# Fitting a helical binder to bacterial ferritin

The target is a bacterial ferritin, an iron-storage protein. The site lies along its helices, where oily and aromatic side chains mingle with amides and charges. A binder must cover the oily parts while giving any polar group it buries a partner to replace water.

Target sequence: MLKTEMIDKLNEQMNLELYSSLLYQQMSAWCSYHSFEGAAAFLRRHAQEEMGHMQRLFDYMADTGSLPRINATESPFAEYASLDELFRATYEHEQHISQKINELAHAAMTSQDYATFNFLQWYVAEQHEEEKLFKSVIDKLSLAGNTGEGLYIIDKELSTLDAQS

The starting design is an 87-residue minibinder that meets the site with two helices: QTESEKALNELMEKFEELYEKMEKFYEEMEEEFEEIEENSDDDDEETEKKLKELQKKFFKQRKKYRKQYRELQKEFDEEYEKYEAEQ

The two are predicted to dock like this:
């Protein structure tokens, strides 16, 4: 049985993962509108993976006897000046998610909730890979510059780049 | 408390120590970043060099902490399997 404080924290994290899915879906629309179809496909796939991250928390809470509660989310930001700005926003978002996951694991640690700490280790490892992935995209955008040829190459790479989750 | 619970608690203490070291490091990096930004001119090449060096320091140390975290995760996995088998 989960303690009330842990239930609230897990539920907050579940809704944050849902928001991540909505954010990446919105970003994919921006990419498609601006003819970055490779980036759009990449972000659409990643939005689905973030929904899986939400589902994993949802199932854990349900399996441990809690009622998951889906809450209202903020509308995702939809206006970006460039592909570079958009992907910097993804990386900043992933860093925020990582911070929240680490805080949640620390809370399980201090309450000696071994089962929840064990469950959260999948998220800790996943976030390390998420940050690495989005950082690599930012680095490639910086190297290629904002030239038409550079953006075309990166967009082509993104069309097949596998999301990690 | 059982032997497996005692072992898990000892590992969790190590995770706590690592967590606190990581948090202190991140706070120190944030402060250094803010000081560089506050003292910067818009076109200052020296400021850009300082920021790159700080980023390199940050990523190098974070990689080291994440390696230590993964090593503790492996130990936790082994002890947690024993604990779970006892339930």
């Amino acid at each position: 049985m989960l303690k009330t404080e842990m239930i609230d924290k897990l539920n907050e994290q579940m809704n944050l993962e849902l928001y991540s899915s909505l954010l990446y879906q919105q970003m994919s629309a921006w990419c498609s509108y601006h003819s970055f179809e490779g980036a759009a496909a990449f972000l659409r796939r990643h939005a689905q993976e973030e929904m899986g991250h939400m589902q994993r928390l949802f199932d854990y809470m349900a399996d441990t006897g809690s009622l998951p509660r889906i809450n209202a989310t903020e509308s995702p930001f939809a206006e970006y000046a460039s592909l570079d700005e958009l992907f910097r926003a993804t990386y900043e978002h992933e860093q925020h998610i990582s911070q929240k996951i680490n805080e949640l694991a620390h809370a399980a640690m201090t309450s000696q909730d071994y089962a929840t700490f064990n469950f959260l280790q999948w998220y800790v490892a996943e976030q390390h890979e998420e940050e690495k992935l989005f950082k690599s995209v930012i680095d490639k955008l910086s190297l290629a510059g904002n030239t038409g040829e550079g953006l075309y190459i990166i967009d082509k790479e993104l069309s097949t780049l596998d999301a990690q989750s | 408390q059982t032997e497996s619970e005692k072992a898990l608690n000892e590992l969790m203490e190590k995770f706590e120590e690592l967590y606190e070291k990581m948090e202190k490091f991140y706070e120190e990096m944030e402060e250094e970043f803010e000081e560089i930004e506050e003292n910067s001119d818009d076109d200052d090449e020296e400021t850009e060099k300082k920021l790159k060096e700080l980023q390199k320091k940050f990523f190098k140390q974070r990689k080291k902490y994440r390696k230590q975290y993964r090593e503790l995760q492996k130990e936790f996995d082994e002890e947690y399997e024993k604990y779970e088998a006892e339930q």

All structures and outcomes here are computed, not measured in experiments. Mutations are always in the binder, and each variant is compared with the current lead, initially the starting design.

## Gln73Arg, Tyr80Phe and Tyr83Leu

Problem: On the second helix, Gln73 hydrogen-bonds to target Gln121, Tyr80 packs against target Tyr114, Ala115 and Asn118, and Tyr83 also touches Tyr114. After these mutations, does binding go down?

Solution: Yes, predicted binding falls sharply. The new side chains keep the same neighbours, but the hydrogen bond disappears and the binder shifts. No single mutation can be blamed.

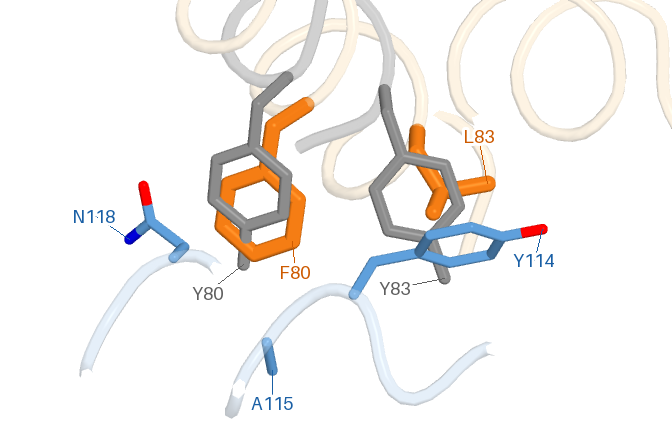
Tyr80Phe and Tyr83Leu by target Tyr114, Ala115 and Asn118, with old side chains gray, new ones orange and target residues blue. Throughout, dashed lines are the polar contacts of just the one model drawn; some don't hold up in repeat predictions, and the text doesn't count them.

## Arg62His

Problem: Arg62, on the second helix, forms a salt bridge with target Glu131. Does histidine improve binding, or is it a liability?

Solution: It is a predicted liability. The binder shifts, and His62 rests against target His128 and Lys132. Here that packing apparently cannot repay the lost charge pair.

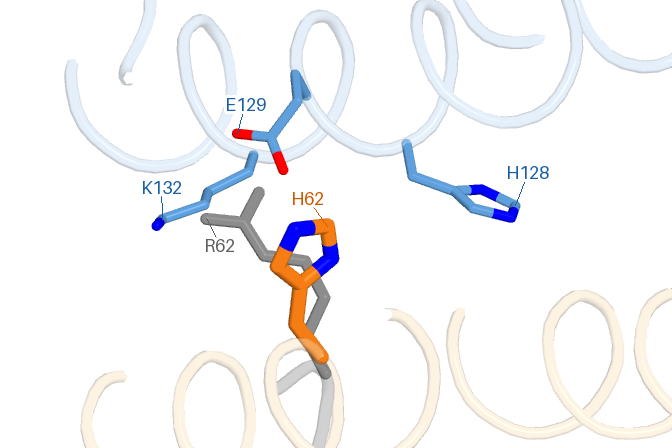
Arg62His near target His128, Glu129 and Lys132, with the old binder laid onto the new pose.

## Tyr69Leu

Problem: Tyr69, on the second helix, hydrogen-bonds to target Gln121 and packs against it and Val124. Does leucine do anything to binding?

Solution: Yes, it weakens predicted binding. Leu69 finds no lasting contact and the binder moves, probably because leucine lacks both the reach and the hydroxyl.

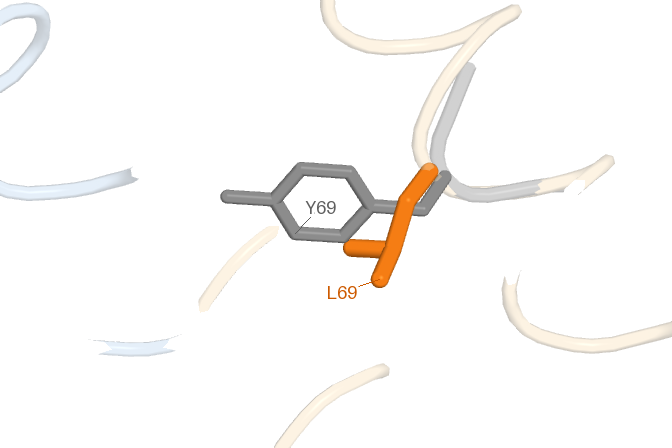
Tyr69Leu, with the old binder laid onto the new pose and no target residue close enough to draw.

## Phe76Ile

Problem: Phe76, on the second helix, lies against target Phe117 and Asn118. Isoleucine would impair recognition. True?

Solution: True, recognition is predicted to suffer. Ile76 touches target Met109 and Phe117 but leaves Asn118, and binder Asn9 loses its hydrogen bonds. A flat ring seems to fit better than a branched chain.

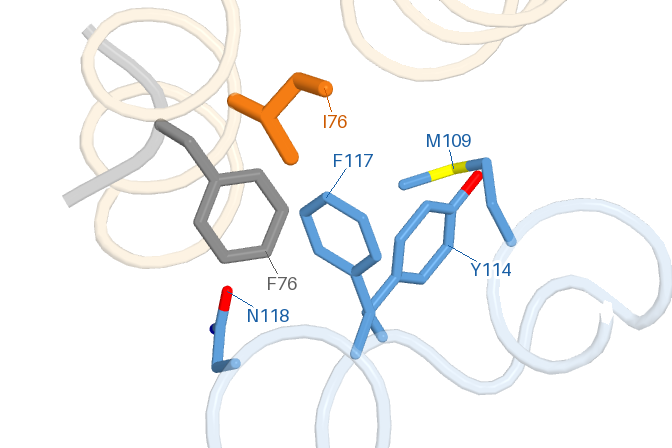
Phe76Ile among target Met109, Tyr114, Phe117 and Asn118.

## Leu8Val, Phe15Leu and Arg66Leu

Problem: On the first helix, Leu8 touches target Tyr114, and Phe15 touches target Met109 and Phe117. On the second, Arg66 hydrogen-bonds to target His128 and pairs with Glu131. Do these mutations favour or disfavour the complex?

Solution: It is strongly disfavoured in the prediction, which yields no reliable binding arrangement. Shrinking oily side chains while removing a charge may cost too much at once.

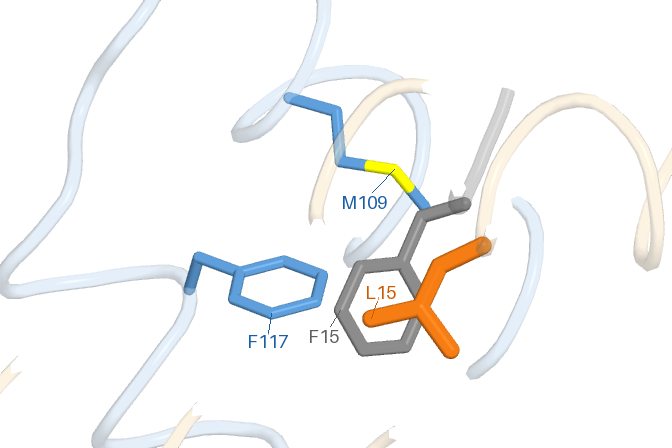
Phe15Leu beside target Met109 and Phe117.

## Met12Phe, Tyr69Phe and Tyr80Leu

Problem: Met12, on the first helix, nestles against target Met109, Tyr114 and Phe117. Tyr69 bonds to target Gln121, and Tyr80 covers target Tyr114, Ala115 and Asn118. Does binding drop with these mutations?

Solution: Yes, predicted binding drops steeply, and the binder cannot be placed with confidence. Crowding at 12, the missing hydroxyl at 69 and the missing ring at 80 are all plausible causes.

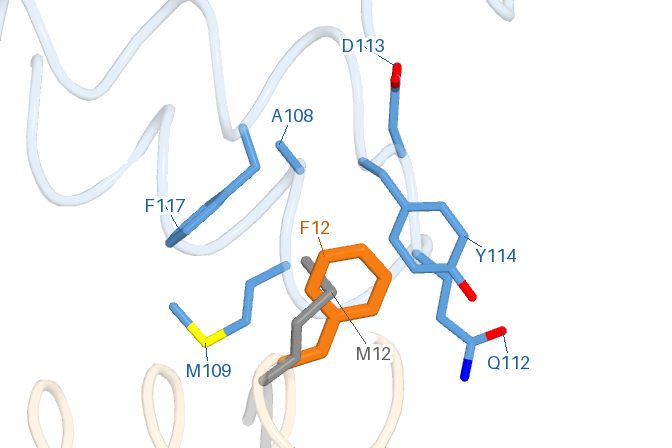
Met12Phe near target Met109, Tyr114 and Phe117, with the variant laid onto the earlier pose.

## Phe33Trp

Problem: Phe33, on the first helix, has no steady contact with the target. Is tryptophan an improvement or a liability?

Solution: Neither; it is predicted to be about neutral, and the current lead stays. Trp33 makes no steady contact either, which probably explains the indifference.

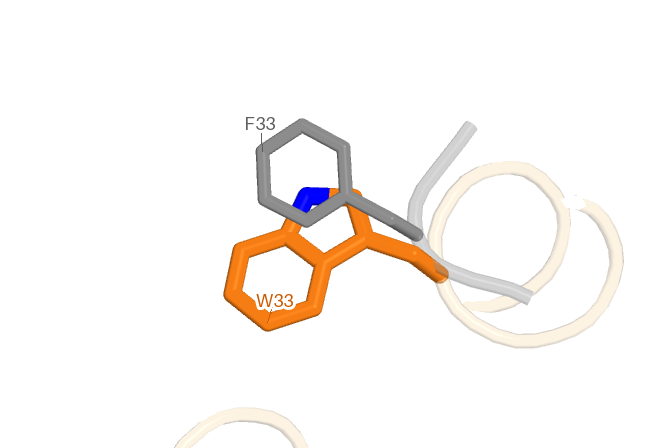
Phe33Trp, with no target residue near enough to draw.

## Phe15Asp

Problem: Phe15 packs against target Met109 and Phe117. Does aspartate affect binding at all?

Solution: Yes, it greatly weakens predicted binding, leaving no trustworthy pose. A short, charged side chain presumably cannot cover these oily residues and is costly to pull from water.

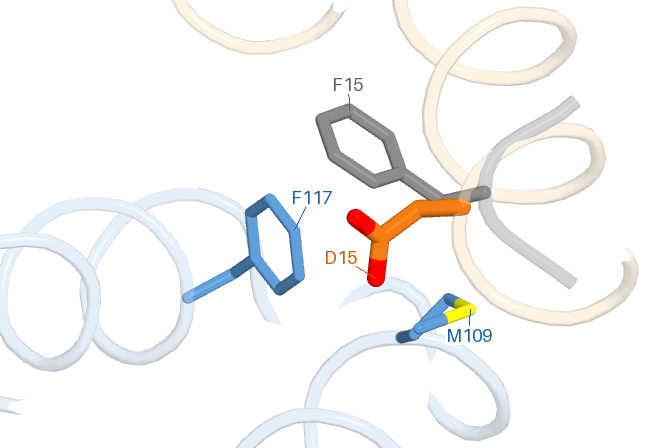
Phe15Asp by target Met109 and Phe117, with the variant laid onto the earlier pose.

## Gln73Thr, Asp77Asn and Tyr80Leu

Problem: Gln73 bonds to target Gln121, nearby Asp77 only grazes target Asn118, and Tyr80 covers target Tyr114, Ala115 and Asn118. These mutations would impair recognition. True?

Solution: True, and severely so in the prediction, where the complex is left uncertain. Both variants carrying Leu80 fare badly, which casts suspicion on it, although neither tests it alone.

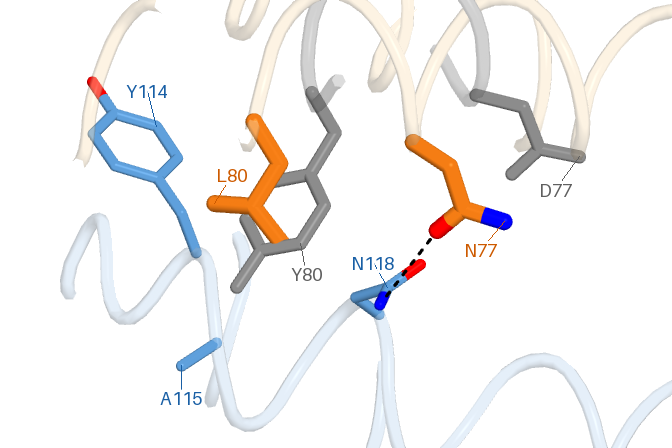
Tyr80Leu and Asp77Asn near target Tyr114, Ala115 and Asn118.

## Tyr19Asn

Problem: Tyr19, on the first helix, rests against target Asn102 and His106. Does asparagine favour or disfavour the complex?

Solution: The complex is predicted to be heavily disfavoured. The binder shifts, and Asn19 touches target Val124 and hydrogen-bonds to His128. That bond appears a poor substitute for a broad ring.

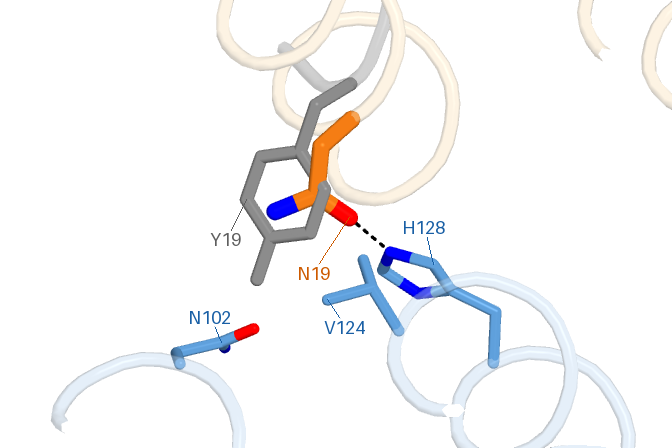
Tyr19Asn with target Asn102, Val124 and His128, the old binder laid onto the new pose.

## Phe33Trp, Arg62His and Tyr83Trp

Problem: Phe33 has no steady partner, Arg62 pairs with target Glu131, and Tyr83 touches target Tyr114. After these mutations, does binding go down?

Solution: No, predicted binding goes up, and this variant becomes the current lead. In a shifted pose, Trp33 packs against target Arg88 and Ile138 and hydrogen-bonds to Ser142. His62 meets target His128 and Lys132, Trp83 stays on target Tyr114, and binder Glu37 gains a salt bridge to target Arg88.

Alone, Trp33 is neutral and His62 unfavourable, while Trp83 is untested. The shift may bring Trp33 within reach, but the credit belongs to the combination.

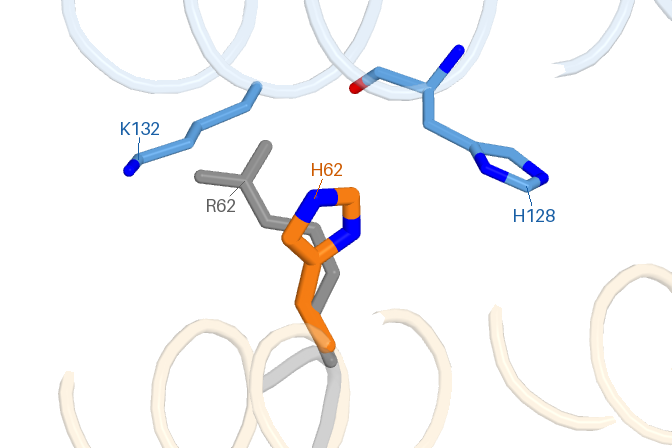
Arg62His beside target His128 and Lys132, with the old binder laid onto the new pose.

## Glu16Ile, Phe58Leu and Phe59Met

Problem: In the new lead, first-helix Glu16 hydrogen-bonds to target His106 and touches Met109. On the second helix, Phe58 lies against target Lys135, and Phe59 against target Lys132, Lys135 and Ser136. Are these mutations an improvement or a liability?

Solution: They are a large predicted liability. Ile16 retains only Met109, while Leu58 and Met59 lose touch with the target. The rings may be needed to cover the lysines' hydrocarbon stems.

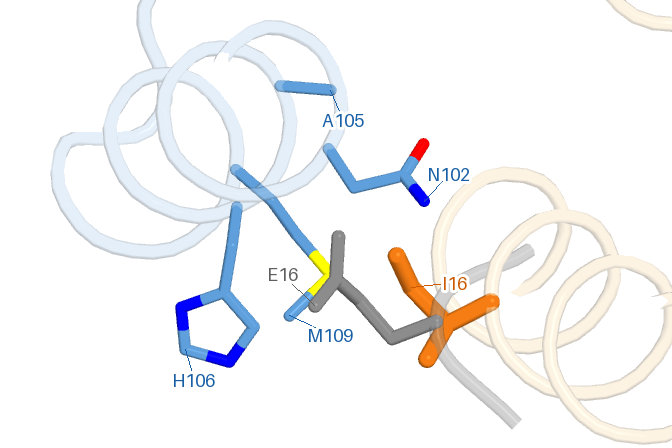
Glu16Ile near target Asn102, Ala105, His106 and Met109.

## Glu16Met

Problem: Glu16 bonds to target His106 and touches Met109. Does methionine do anything to binding?

Solution: Yes, it strengthens predicted binding, and Met16 joins the current lead. It gives up the hydrogen bond but packs against target Ala105, His106 and Met109, while binder Glu30 gains a bond to target Gln95. A long, flexible, uncharged chain probably suits this partly oily patch.

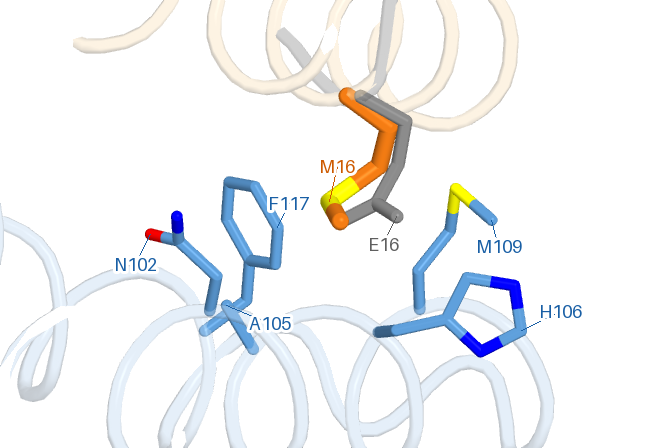
Glu16Met among target Asn102, Ala105, His106, Met109 and Phe117.

## Asn9Asp, Phe15Ile and Phe58Ile

Problem: First-helix Asn9 hydrogen-bonds to target Tyr114, Phe15 now packs against target Phe117, and Phe58 against target Lys135. These mutations would impair recognition. True?

Solution: True, predicted recognition is badly impaired. Asp9 adds a hydrogen bond to target Gln112 and Ile15 still touches Phe117, but Ile58 loses its contact. The extra bond evidently does not offset the other changes.

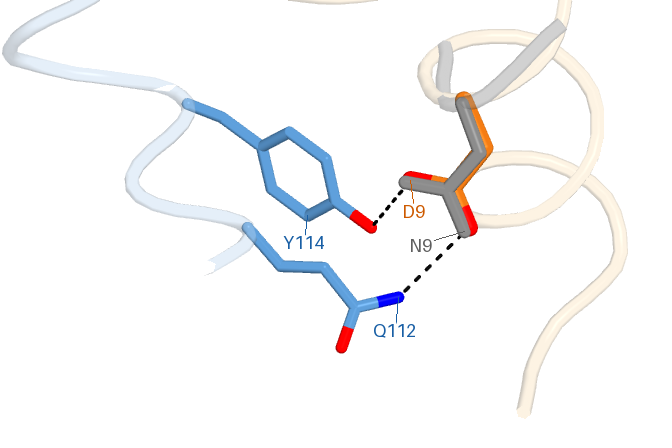
Asn9Asp beside target Gln112 and Tyr114.

## Phe15Ile

Problem: Phe15 lies against target Phe117. Does isoleucine alone favour or disfavour the complex?

Solution: The prediction disfavours it. Ile15 still touches Phe117, but binder Tyr19 and Arg66 lose their hydrogen bonds to target Gln121 and His128. The ring may help seat both helices. The loss is smaller than in the preceding variant, suggesting that Asp9, Ile58 or both add harm there.

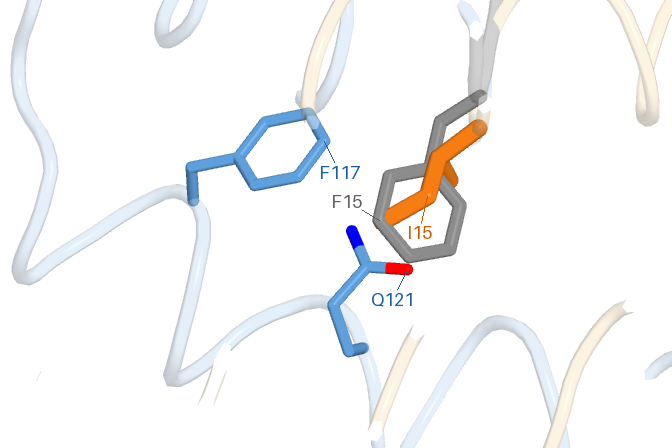
Phe15Ile near target Phe117 and Gln121.

## Glu30Asp

Problem: Glu30, on the first helix, hydrogen-bonds to target Gln95. With the shorter aspartate, does binding go down?

Solution: No, predicted binding stays about level, and the lead keeps Glu30. Asp30 holds Gln95, adds a hydrogen bond to target Tyr91 and pairs with Lys135. Losses elsewhere, including the bond from binder Glu23 to target Asn102, may cancel these gains.

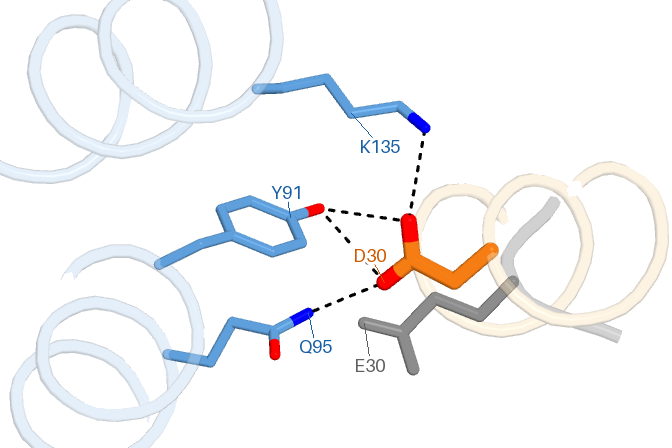
Glu30Asp with target Tyr91, Gln95 and Lys135.

## Met12Lys, Tyr19Phe and Glu30Ala

Problem: Met12 packs against target Met109, Tyr114 and Phe117. Tyr19 now touches target Asn102 and Val124 and bonds to Gln121, while Glu30 bonds to target Gln95. Are these mutations an improvement or a liability?

Solution: They are a predicted liability. As the binder shifts, Lys12 leaves the aromatic residues for target Thr110 and Gln112, keeping Met109. Phe19 moves to target Ala105, His106 and Phe117, and Ala30 has no steady partner. Both the added charge and the lost hydrogen bonds could contribute.

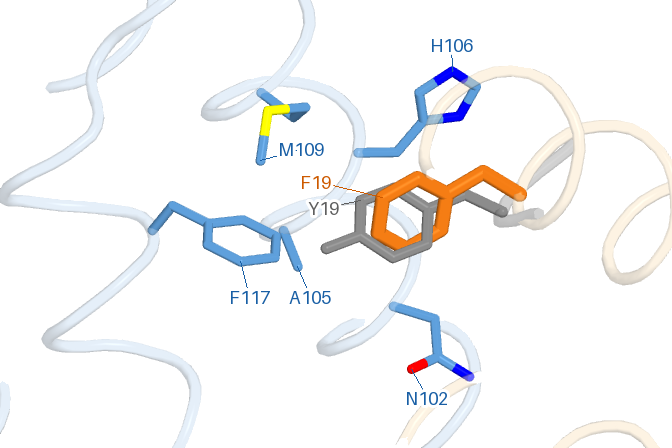
Tyr19Phe near target Asn102, Ala105, His106, Met109 and Phe117, with the old binder laid onto the new pose.

## Leu8Trp, Tyr69Val and Phe76Leu

Problem: Leu8 touches target Tyr114, and Phe76 touches target Phe117 and Asn118. Tyr69 now bonds to the backbone and side chain of target Gln121 and covers Val124, Ala125 and His128. Do these mutations affect binding?

Solution: Yes, predicted binding is far weaker, with no dependable pose. This fits the earlier losses on removing either ring, though Trp8 may also play a part.

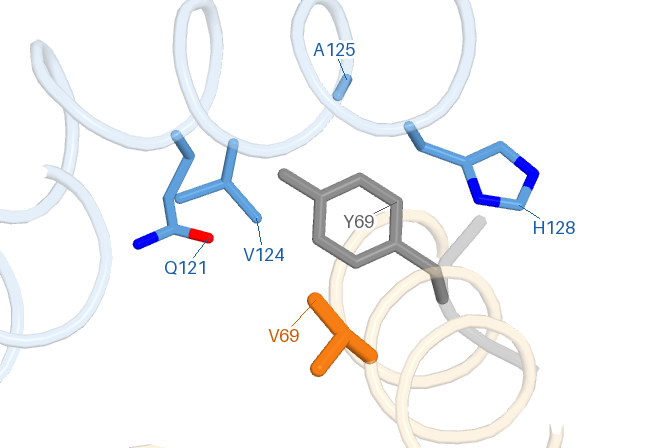
Tyr69Val by target Gln121, Val124, Ala125 and His128.

## What this target wants

The best design carries Glu16Met, Phe33Trp, Arg62His and Tyr83Trp. It is predicted to bind better than the start, with a confidently modelled interface.

Final sequence: QTESEKALNELMEKFMELYEKMEKFYEEMEEEWEEIEENSDDDDEETEKKLKELQKKFFKQHKKYRKQYRELQKEFDEEYEKWEAEQ

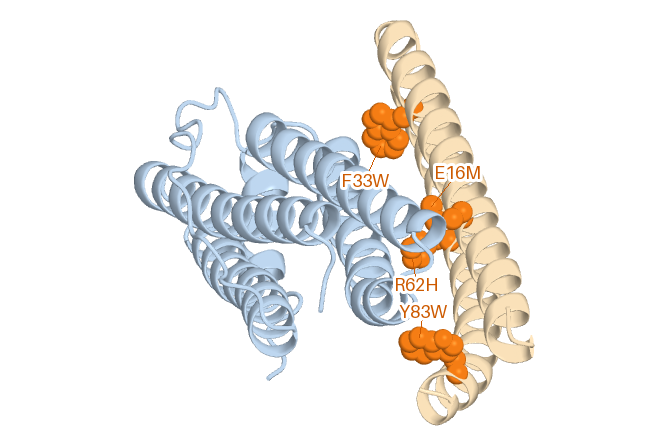
The final complex, with the target pale blue, the binder pale orange and side chains that differ from the start as orange spheres.

The predictions favour broad, largely oily cover of the target's Met109, Tyr114 and Phe117. Single mutations support phenylalanine at binder positions 15 and 76, and methionine at 16 beside target Ala105 and His106. Leu8, Met12 and Tyr80 complete this patch, though they are only changed in groups.

Around target Gln121 and Val124, the predictions favour tyrosines at binder positions 19 and 69, each offering a ring and a hydrogen bond. Further along, binder Arg66 pairs with target Glu129, and Phe58 and Phe59 appear useful against the target's lysines. Position 30 accepts either acidic residue, while Trp33, His62 and Trp83 are supported as a set.

The changes to avoid, on these predictions, are a negative charge at 15 and smaller side chains in place of the interface rings, even when the replacement offers a new hydrogen bond.